Scientist: The target is an ArsC/Spx/MgsR family protein from Lactococcus: MMKIFYRASCASSKKALAWFRSHDIEIEAIRIGEITHKDLIQILSLSENGVFDIVKRSNSVAADENNKHREKLNNMKFNEALVYLKGHPALLATPIILDPTKCLIGFNSEQIRQFIPIKHRKSLR

The starting minibinder is: QLTEREKFSEFAKRLFRYARIYMEERGRDPDADGEEYDDLEDEAEELFERGNIDLDDPNQDERARRFVEDFFRRRQ

In silico complex, binder last:
């Protein structure tokens, strides 16, 4: 089952949700605050850039705070990072698009195509 | 080139992928227990501190796979 974790006010989240809708691709849309411990294990074990991608970018005013969080997380072991992110869901970048084998953080119009199911492509005549 | 810490981070990600595959092949849920990844990382860090990690070495992949297999066998 594919999942997308999002924020309603996030422009990239809106783009990703609209993309899946426009392609008639079924995906479970979950507000970022509802992310589970199990979801975070999956995201952390699949993420190619780890906490660098998982922690949201911020404007220059909050940049020092987010960099402190990134540095702290970068020094944590897997389970410590997991617990920290679960306790600070506001730090998480959105959207997070997830299936059993892959994870995409952020909207990327080229990379998001990897989530088109082969069965679904054949049915779109 | 990558720093020593960046090399370890790349190695750890490779171990996590092998651990997921190992668990899936045996009907285990790879997302059930974050502490198992933590323990795997701890044991890998000891090996890394000995200077035995080279990401460009094809034998390093085989060592990583064998390391993960041994890790799970010891914990049965």
């Amino acid at each position: 089952m594919m999942k997308i974790f999002y924020r309603a006010s996030c422009a990239s989240s809106k783009k990703a949700l609209a993309w899946f809708r426009s392609h008639d691709i079924e995906i479970e849309a979950i507000r970022i605050g509802e992310i589970t411990h199990k979801d975070l294990i999956q995201i952390l074990s699949l993420s190619e850039n780890g906490v660098f991608d998982i922690v949201k970018r911020s404007n220059s005013v909050a940049a020092d705070e987010n960099n402190k969080h990134r540095e702290k997380l970068n020094n944590m072991k897997f389970n410590e990072a997991l617990v920290y992110l679960k306790g600070h869901p506001a730090l998480l970048a959105t959207p997070i698009i997830l299936d059993p084998t892959k994870c995409l953080i952020g909207f990327n119009s080229e990379q998001i195509r990897q989530f088109i199911p082969i069965k679904h492509r054949k049915s779109l005549r | 080139q990558l720093t020593e810490r960046e090399k370890f981070s790349e190695f750890a990600k490779r171990l996590f992928r092998y651990a997921r595959i190992y668990m899936e092949e045996r009907g285990r849920d790879p997302d059930a227990d974050g502490e198992e990844y933590d323990d795997l990382e701890d044991e890998a860090e000891e090996l890394f501190e000995r200077g035995n990690i080279d990401l460009d070495d094809p034998n390093q992949d085989e060592r990583a796979r064998r390391f993960v297999e041994d890790f799970f066998r010891r914990r049965q």

Colleague: All structures and binding effects here are computed, not measured, and could be mistaken.

Scientist: Imagine the binder with only p.Lys13Gln, in helix 1. How would its affinity compare?

Colleague: Higher, by prediction, so it becomes the running best. Lysine lies against the target's Glu48 and hydrogen-bonds to its backbone, while glutamine bonds to the backbone of target Leu44 and Ser47. A shorter, uncharged side chain may suit this spot.

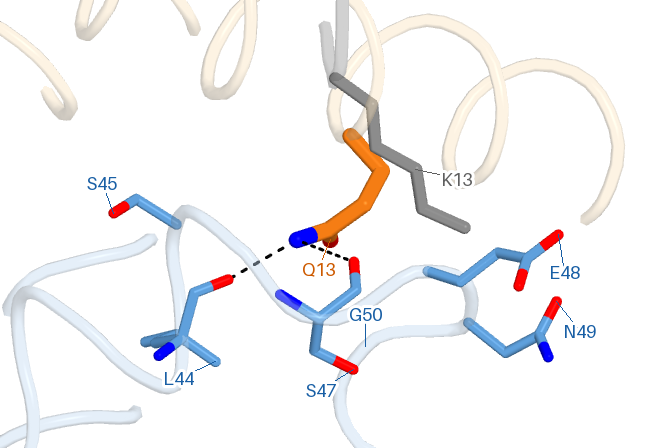
Binder p.Lys13Gln near target Leu44, Ser47 and Glu48, with the old side chain gray, the new one orange and target residues blue. The close-ups each come from a single predicted structure, whose polar contacts are dashed; the description keeps to bonds found in a majority of the models.

Scientist: Is binding impaired by p.Arg20Lys with p.Ala32Lys?

Colleague: Yes, severely, the prediction says, and no reliable bound arrangement emerges. Arg20, in helix 1, hydrogen-bonds to the target's Ser45 and Pro100 backbone, whereas loop residue Ala32 only grazes the target. Lysine keeps arginine's charge without its branched donor group, but either swap could be responsible.

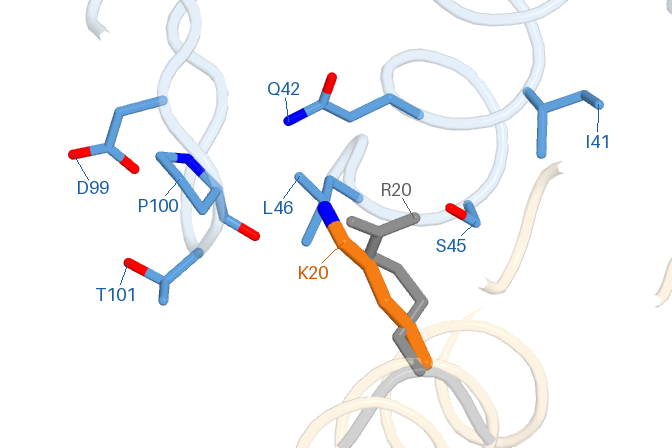
p.Arg20Lys overlaid on the earlier pose, near target Ser45, Leu46 and Pro100.

Scientist: Rate the loop swap p.Asp31Asn as positive, negative or null for affinity.

Colleague: Positive, as modelled, and it is kept. Aspartate touches the target's Lys38, Ile41 and Gln42, while its neutral counterpart keeps only Gln42. The contacts don't explain the gain.

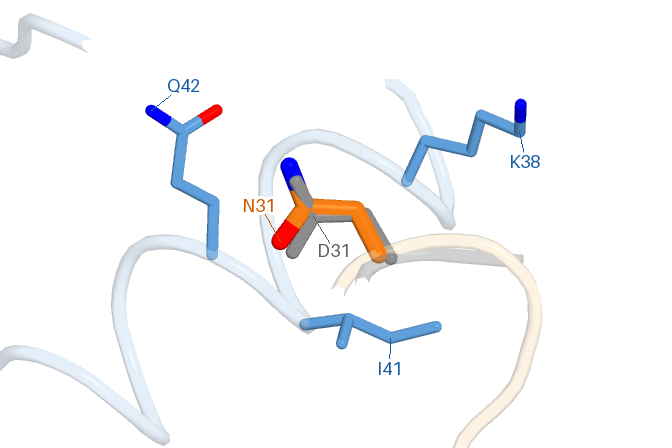
p.Asp31Asn beside target Lys38, Ile41 and Gln42.

Scientist: How's binding affected by p.Glu6Gln with p.Asp38Thr?

Colleague: Positively, in the prediction, so both carry forward. Binder position 6, in helix 1, has no steady contact either way. In helix 2, Asp38 bonds to the backbone of target Phe78 and Asn79, and threonine retains the Asn79 bond. Shedding negative charge might help, though neither swap can be credited alone.

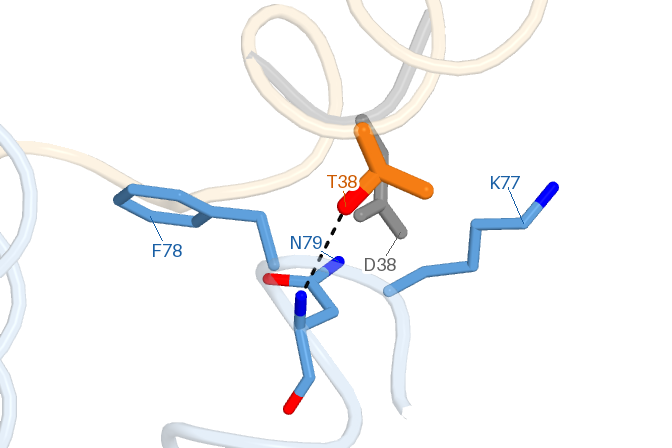
p.Asp38Thr beside target Lys77, Phe78 and Asn79.

Scientist: Does p.Glu41Leu, in helix 2, gain or lose affinity against the running best?

Colleague: It is expected to lose affinity. Glutamate touches the target's Lys77 and bonds to its Phe78 backbone. Leucine rests against Phe78, and the binder shifts, gaining helix 1 contacts but losing others, including its Asp29 salt bridge to target Lys38. Which change tips the balance is unclear.

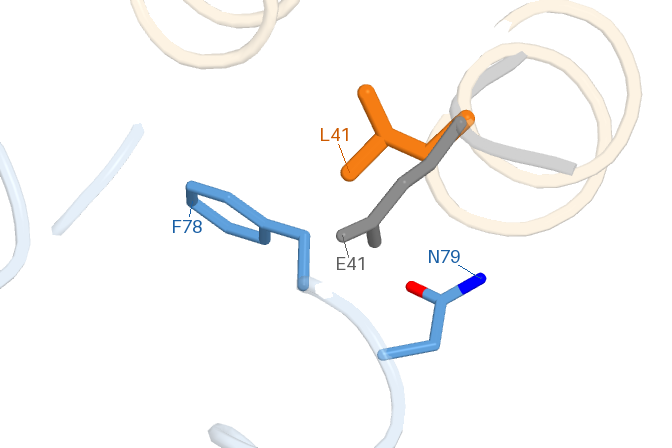
p.Glu41Leu near target Phe78 and Asn79, with the old binder overlaid on the new pose.

Scientist: Tell me if p.Glu41Leu combined with p.Leu47Ala compromises binding.

Colleague: Yes, predicted binding is compromised, so both are dropped. Leucine again meets the target's Phe78, and the binder shifts with the same losses. Binder position 47, also in helix 2, makes no lasting contact as either residue.

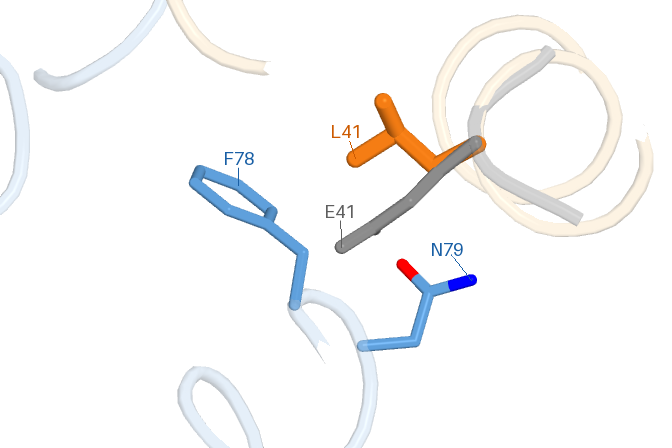
p.Glu41Leu in the double variant, near target Phe78 and Asn79.

Scientist: Suppose the running best takes p.Arg20Gln and p.Pro30Arg. How would affinity compare?

Colleague: Far lower, by prediction, with no trustworthy pose. Glutamine lacks the reach and charge of Arg20, which spans the target's Ser45 and Pro100. Pro30 only brushes target Ile41, but replacing it could loosen the binder's loop, so the cause stays uncertain.

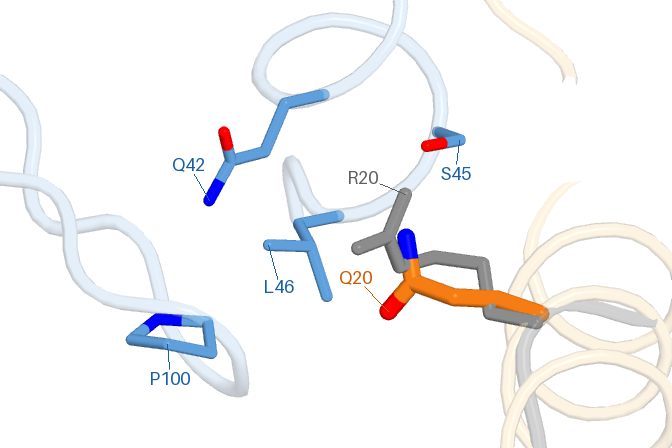
p.Arg20Gln overlaid on the earlier pose, near target Ser45, Leu46 and Pro100.

Scientist: Is binding impaired by the loop swap p.Asp29Gln?

Colleague: Yes, as modelled. Neutral glutamine cannot keep aspartate's salt bridge to the target's Lys38. The binder's Arg20 also loses its bonds to target Ser45 and Pro100, which may be the greater cost despite new contacts nearby.

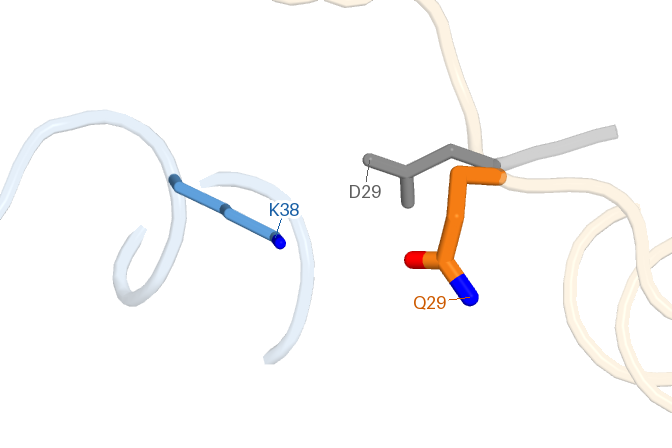
p.Asp29Gln beside target Lys38.

Scientist: How would you rate p.Asn31Asp with p.Glu45His?

Colleague: Negative for predicted affinity. Aspartate regains contact with the target's Lys38, but reverses an earlier favorable swap. In helix 2, histidine loses Glu45's salt bridge to target Lys77 and finds no steady partner. Both may contribute.

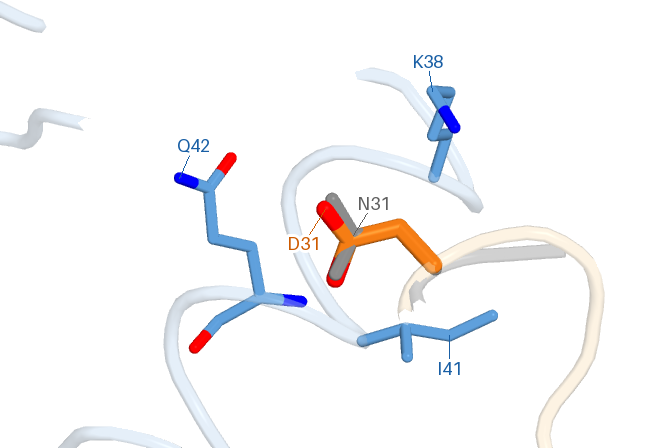
p.Asn31Asp beside target Lys38, Ile41 and Gln42.

Scientist: How's binding affected by p.Tyr37Pro with p.Glu41Asp?

Colleague: Very negatively in the prediction, which finds no convincing complex. The binder's Tyr37 lies across target Ile41, Ser45 and Phe78. Proline removes that ring and probably distorts helix 2, while the shorter aspartate may miss target Phe78's backbone. Their effects can't be separated.

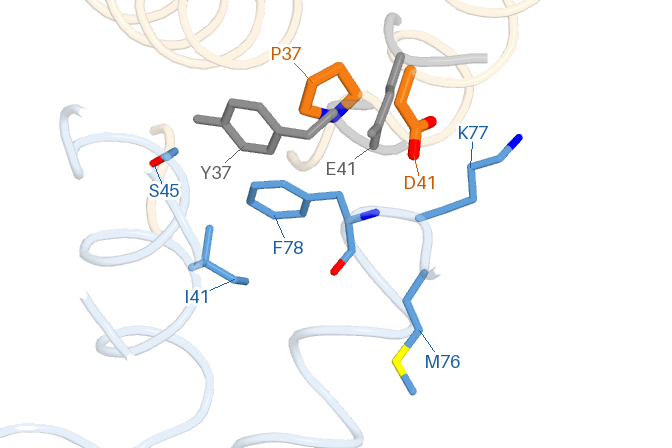
p.Tyr37Pro and p.Glu41Asp overlaid on the earlier pose, near target Ile41, Ser45, Lys77 and Phe78.

Scientist: Does the variant with p.Asn31Ser and p.Glu35Arg gain or lose affinity?

Colleague: It loses a great deal of computed affinity. Serine gives up asparagine's hydrogen bond to the target's Gln42 and touches its Lys38 and Ile41 instead. Glu35, in helix 2, just skims target Asn79, and arginine has no stable contact. These modest changes don't explain so large a drop.

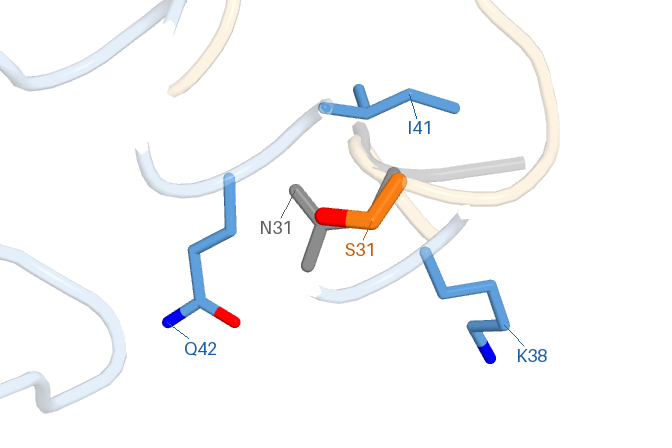
p.Asn31Ser beside target Lys38, Ile41 and Gln42.

Scientist: Tell me if p.Gln13Ala compromises binding.

Colleague: No, predicted binding is about the same, and glutamine stays. Alanine loses the bonds to the target's Leu44 and Ser47 backbone and simply touches its Glu48. The earlier gain here may therefore owe more to removing lysine than to those bonds.

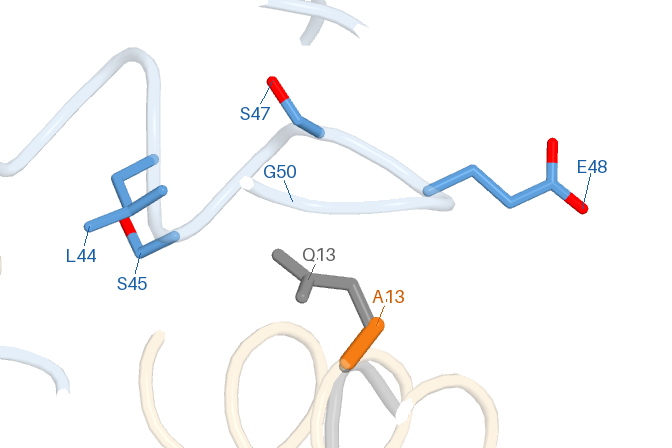
p.Gln13Ala near target Leu44, Ser47 and Glu48.

Scientist: Picture the running best with only p.Phe16Met, in helix 1. How does affinity compare?

Colleague: Much lower, by prediction. Both side chains meet the target's Ser45 and Phe78, so the contacts alone don't account for it. A rigid aromatic ring plausibly fills this space better than flexible methionine.

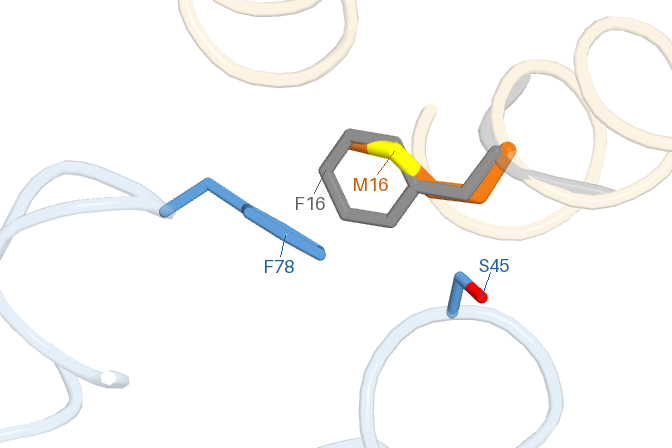
p.Phe16Met beside target Ser45 and Phe78.

Scientist: Is binding impaired by p.Gly34Ala with p.Glu41Ile?

Colleague: Not at all; it's predicted to be enhanced, and both are kept. Where glycine hardly reaches the target, alanine rests on its Lys38 and Ile41, and may also steady helix 2. The new isoleucine trades glutamate's backbone bond for packing against target Phe78 and Asn79. The binder shifts, bringing Arg5 and Ala12 against the target. It loses the same contacts as with leucine, including Asp29's salt bridge, so those are evidently dispensable here. Either swap could drive the gain.

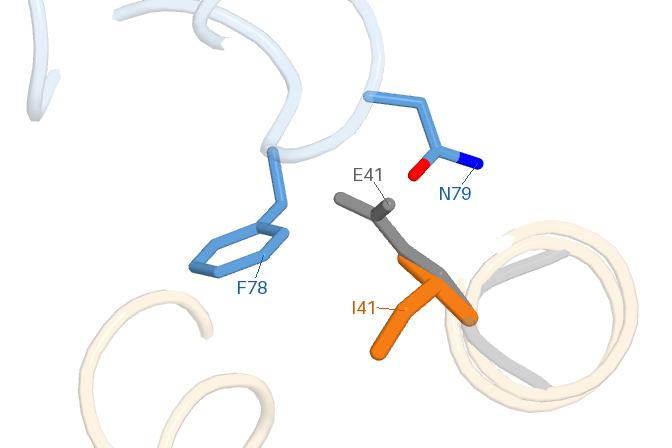
p.Glu41Ile near target Phe78 and Asn79, with the old binder overlaid on the new pose.

Scientist: Rate p.Ser9Asn with p.Ala34Ser for affinity.

Colleague: Positive, as computed, and both join the running best. In helix 1, Ser9 bonds to the target's Asn74 backbone, whereas the longer asparagine bonds to its Met76 backbone and touches its Phe78. Ser34 keeps alanine's contacts, and the binder's Phe16 gains target Leu82. The fit may be snugger, but neither swap is isolated.

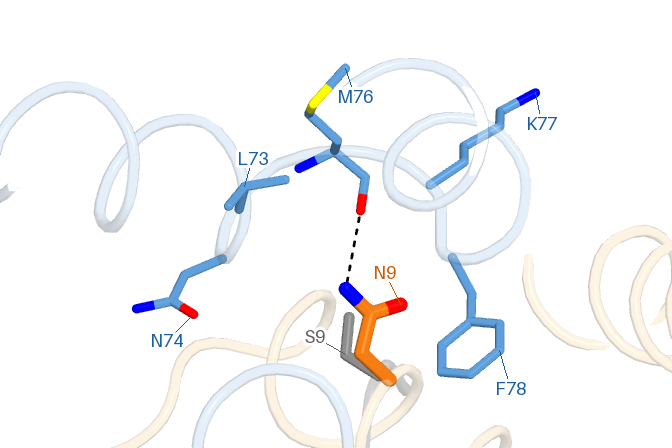
p.Ser9Asn near target Asn74, Met76 and Phe78.

Scientist: How's binding affected by p.Phe16Leu with p.Arg20Tyr?

Colleague: Very negatively, by prediction. Leucine keeps the target's Ser45 and Phe78 but loses its Ile41, Leu44 and Leu82. Tyrosine retains the bond to target Pro100's backbone but not the one to Ser45. Both look costly, and the methionine result also suggests the ring at 16 matters.

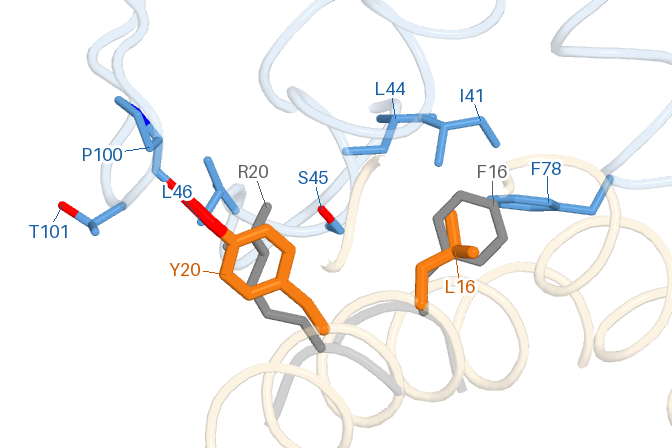
p.Phe16Leu and p.Arg20Tyr near target Ile41, Leu44, Ser45, Phe78 and Pro100.

Scientist: Does p.Gln13Phe with p.Glu45Phe gain or lose affinity?

Colleague: It is expected to lose heavily, with no dependable pose, so both are dropped. A ring may crowd the target's Ser47 to Gly50 loop, where glutamine fits, and the other replaces the acid facing target Lys77. Either could be at fault.

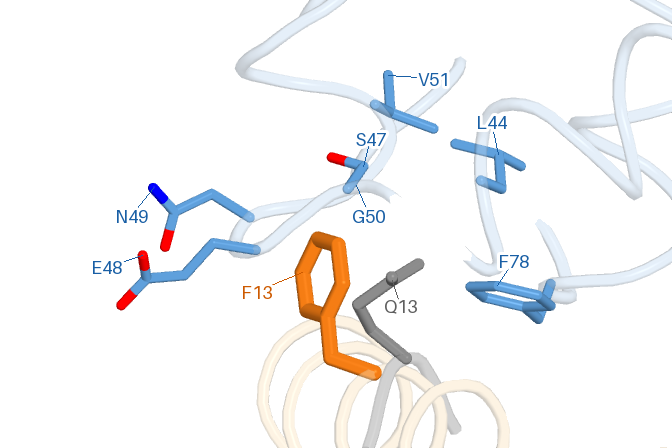
p.Gln13Phe overlaid on the earlier pose, near target Leu44 and Ser47 to Gly50.

Scientist: Which design is best overall?

Colleague: The one carrying p.Glu6Gln, p.Ser9Asn, p.Lys13Gln, p.Asp31Asn, p.Gly34Ser, p.Asp38Thr and p.Glu41Ile. It is predicted to bind far better than the start, with a confidently modelled interface.

Its sequence is: QLTERQKFNEFAQRLFRYARIYMEERGRDPNADSEEYTDLIDEAEELFERGNIDLDDPNQDERARRFVEDFFRRRQ

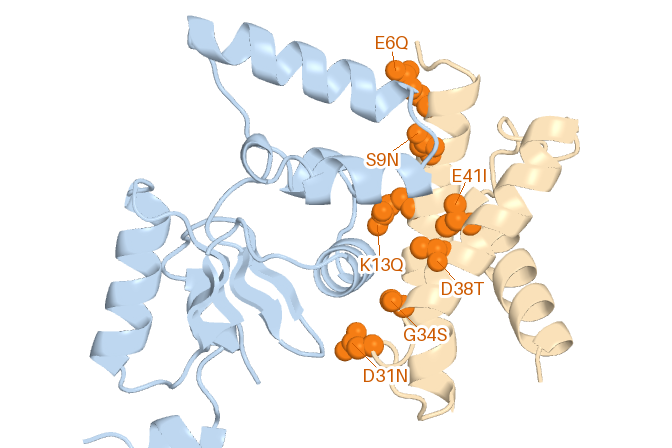
The final complex, with the target pale blue, the binder pale orange and side chains that differ from the start as orange spheres.

Scientist: So what does this target want from a binder?

Colleague: The predictions favor covering its hydrophobic patch of Ile41, Leu44, Phe78 and Leu82, with the binder's Phe16 at the center and Tyr37 and an isoleucine at 41 alongside. They favor Arg20 bridging target Ser45 and Pro100, although every replacement of it comes with another swap.

Around that core, they favor modest, uncharged binder residues: asparagine at 9 and 31, glutamine or alanine at 13, serine or alanine at 34, and threonine at 38. Acidic binder residues at 45 and 49 face target Lys77.

They disfavor losing the ring at 16 and placing leucine at 41. On the weaker evidence of paired swaps, they also disfavor proline in helix 2 and bulky rings at 13 and 45.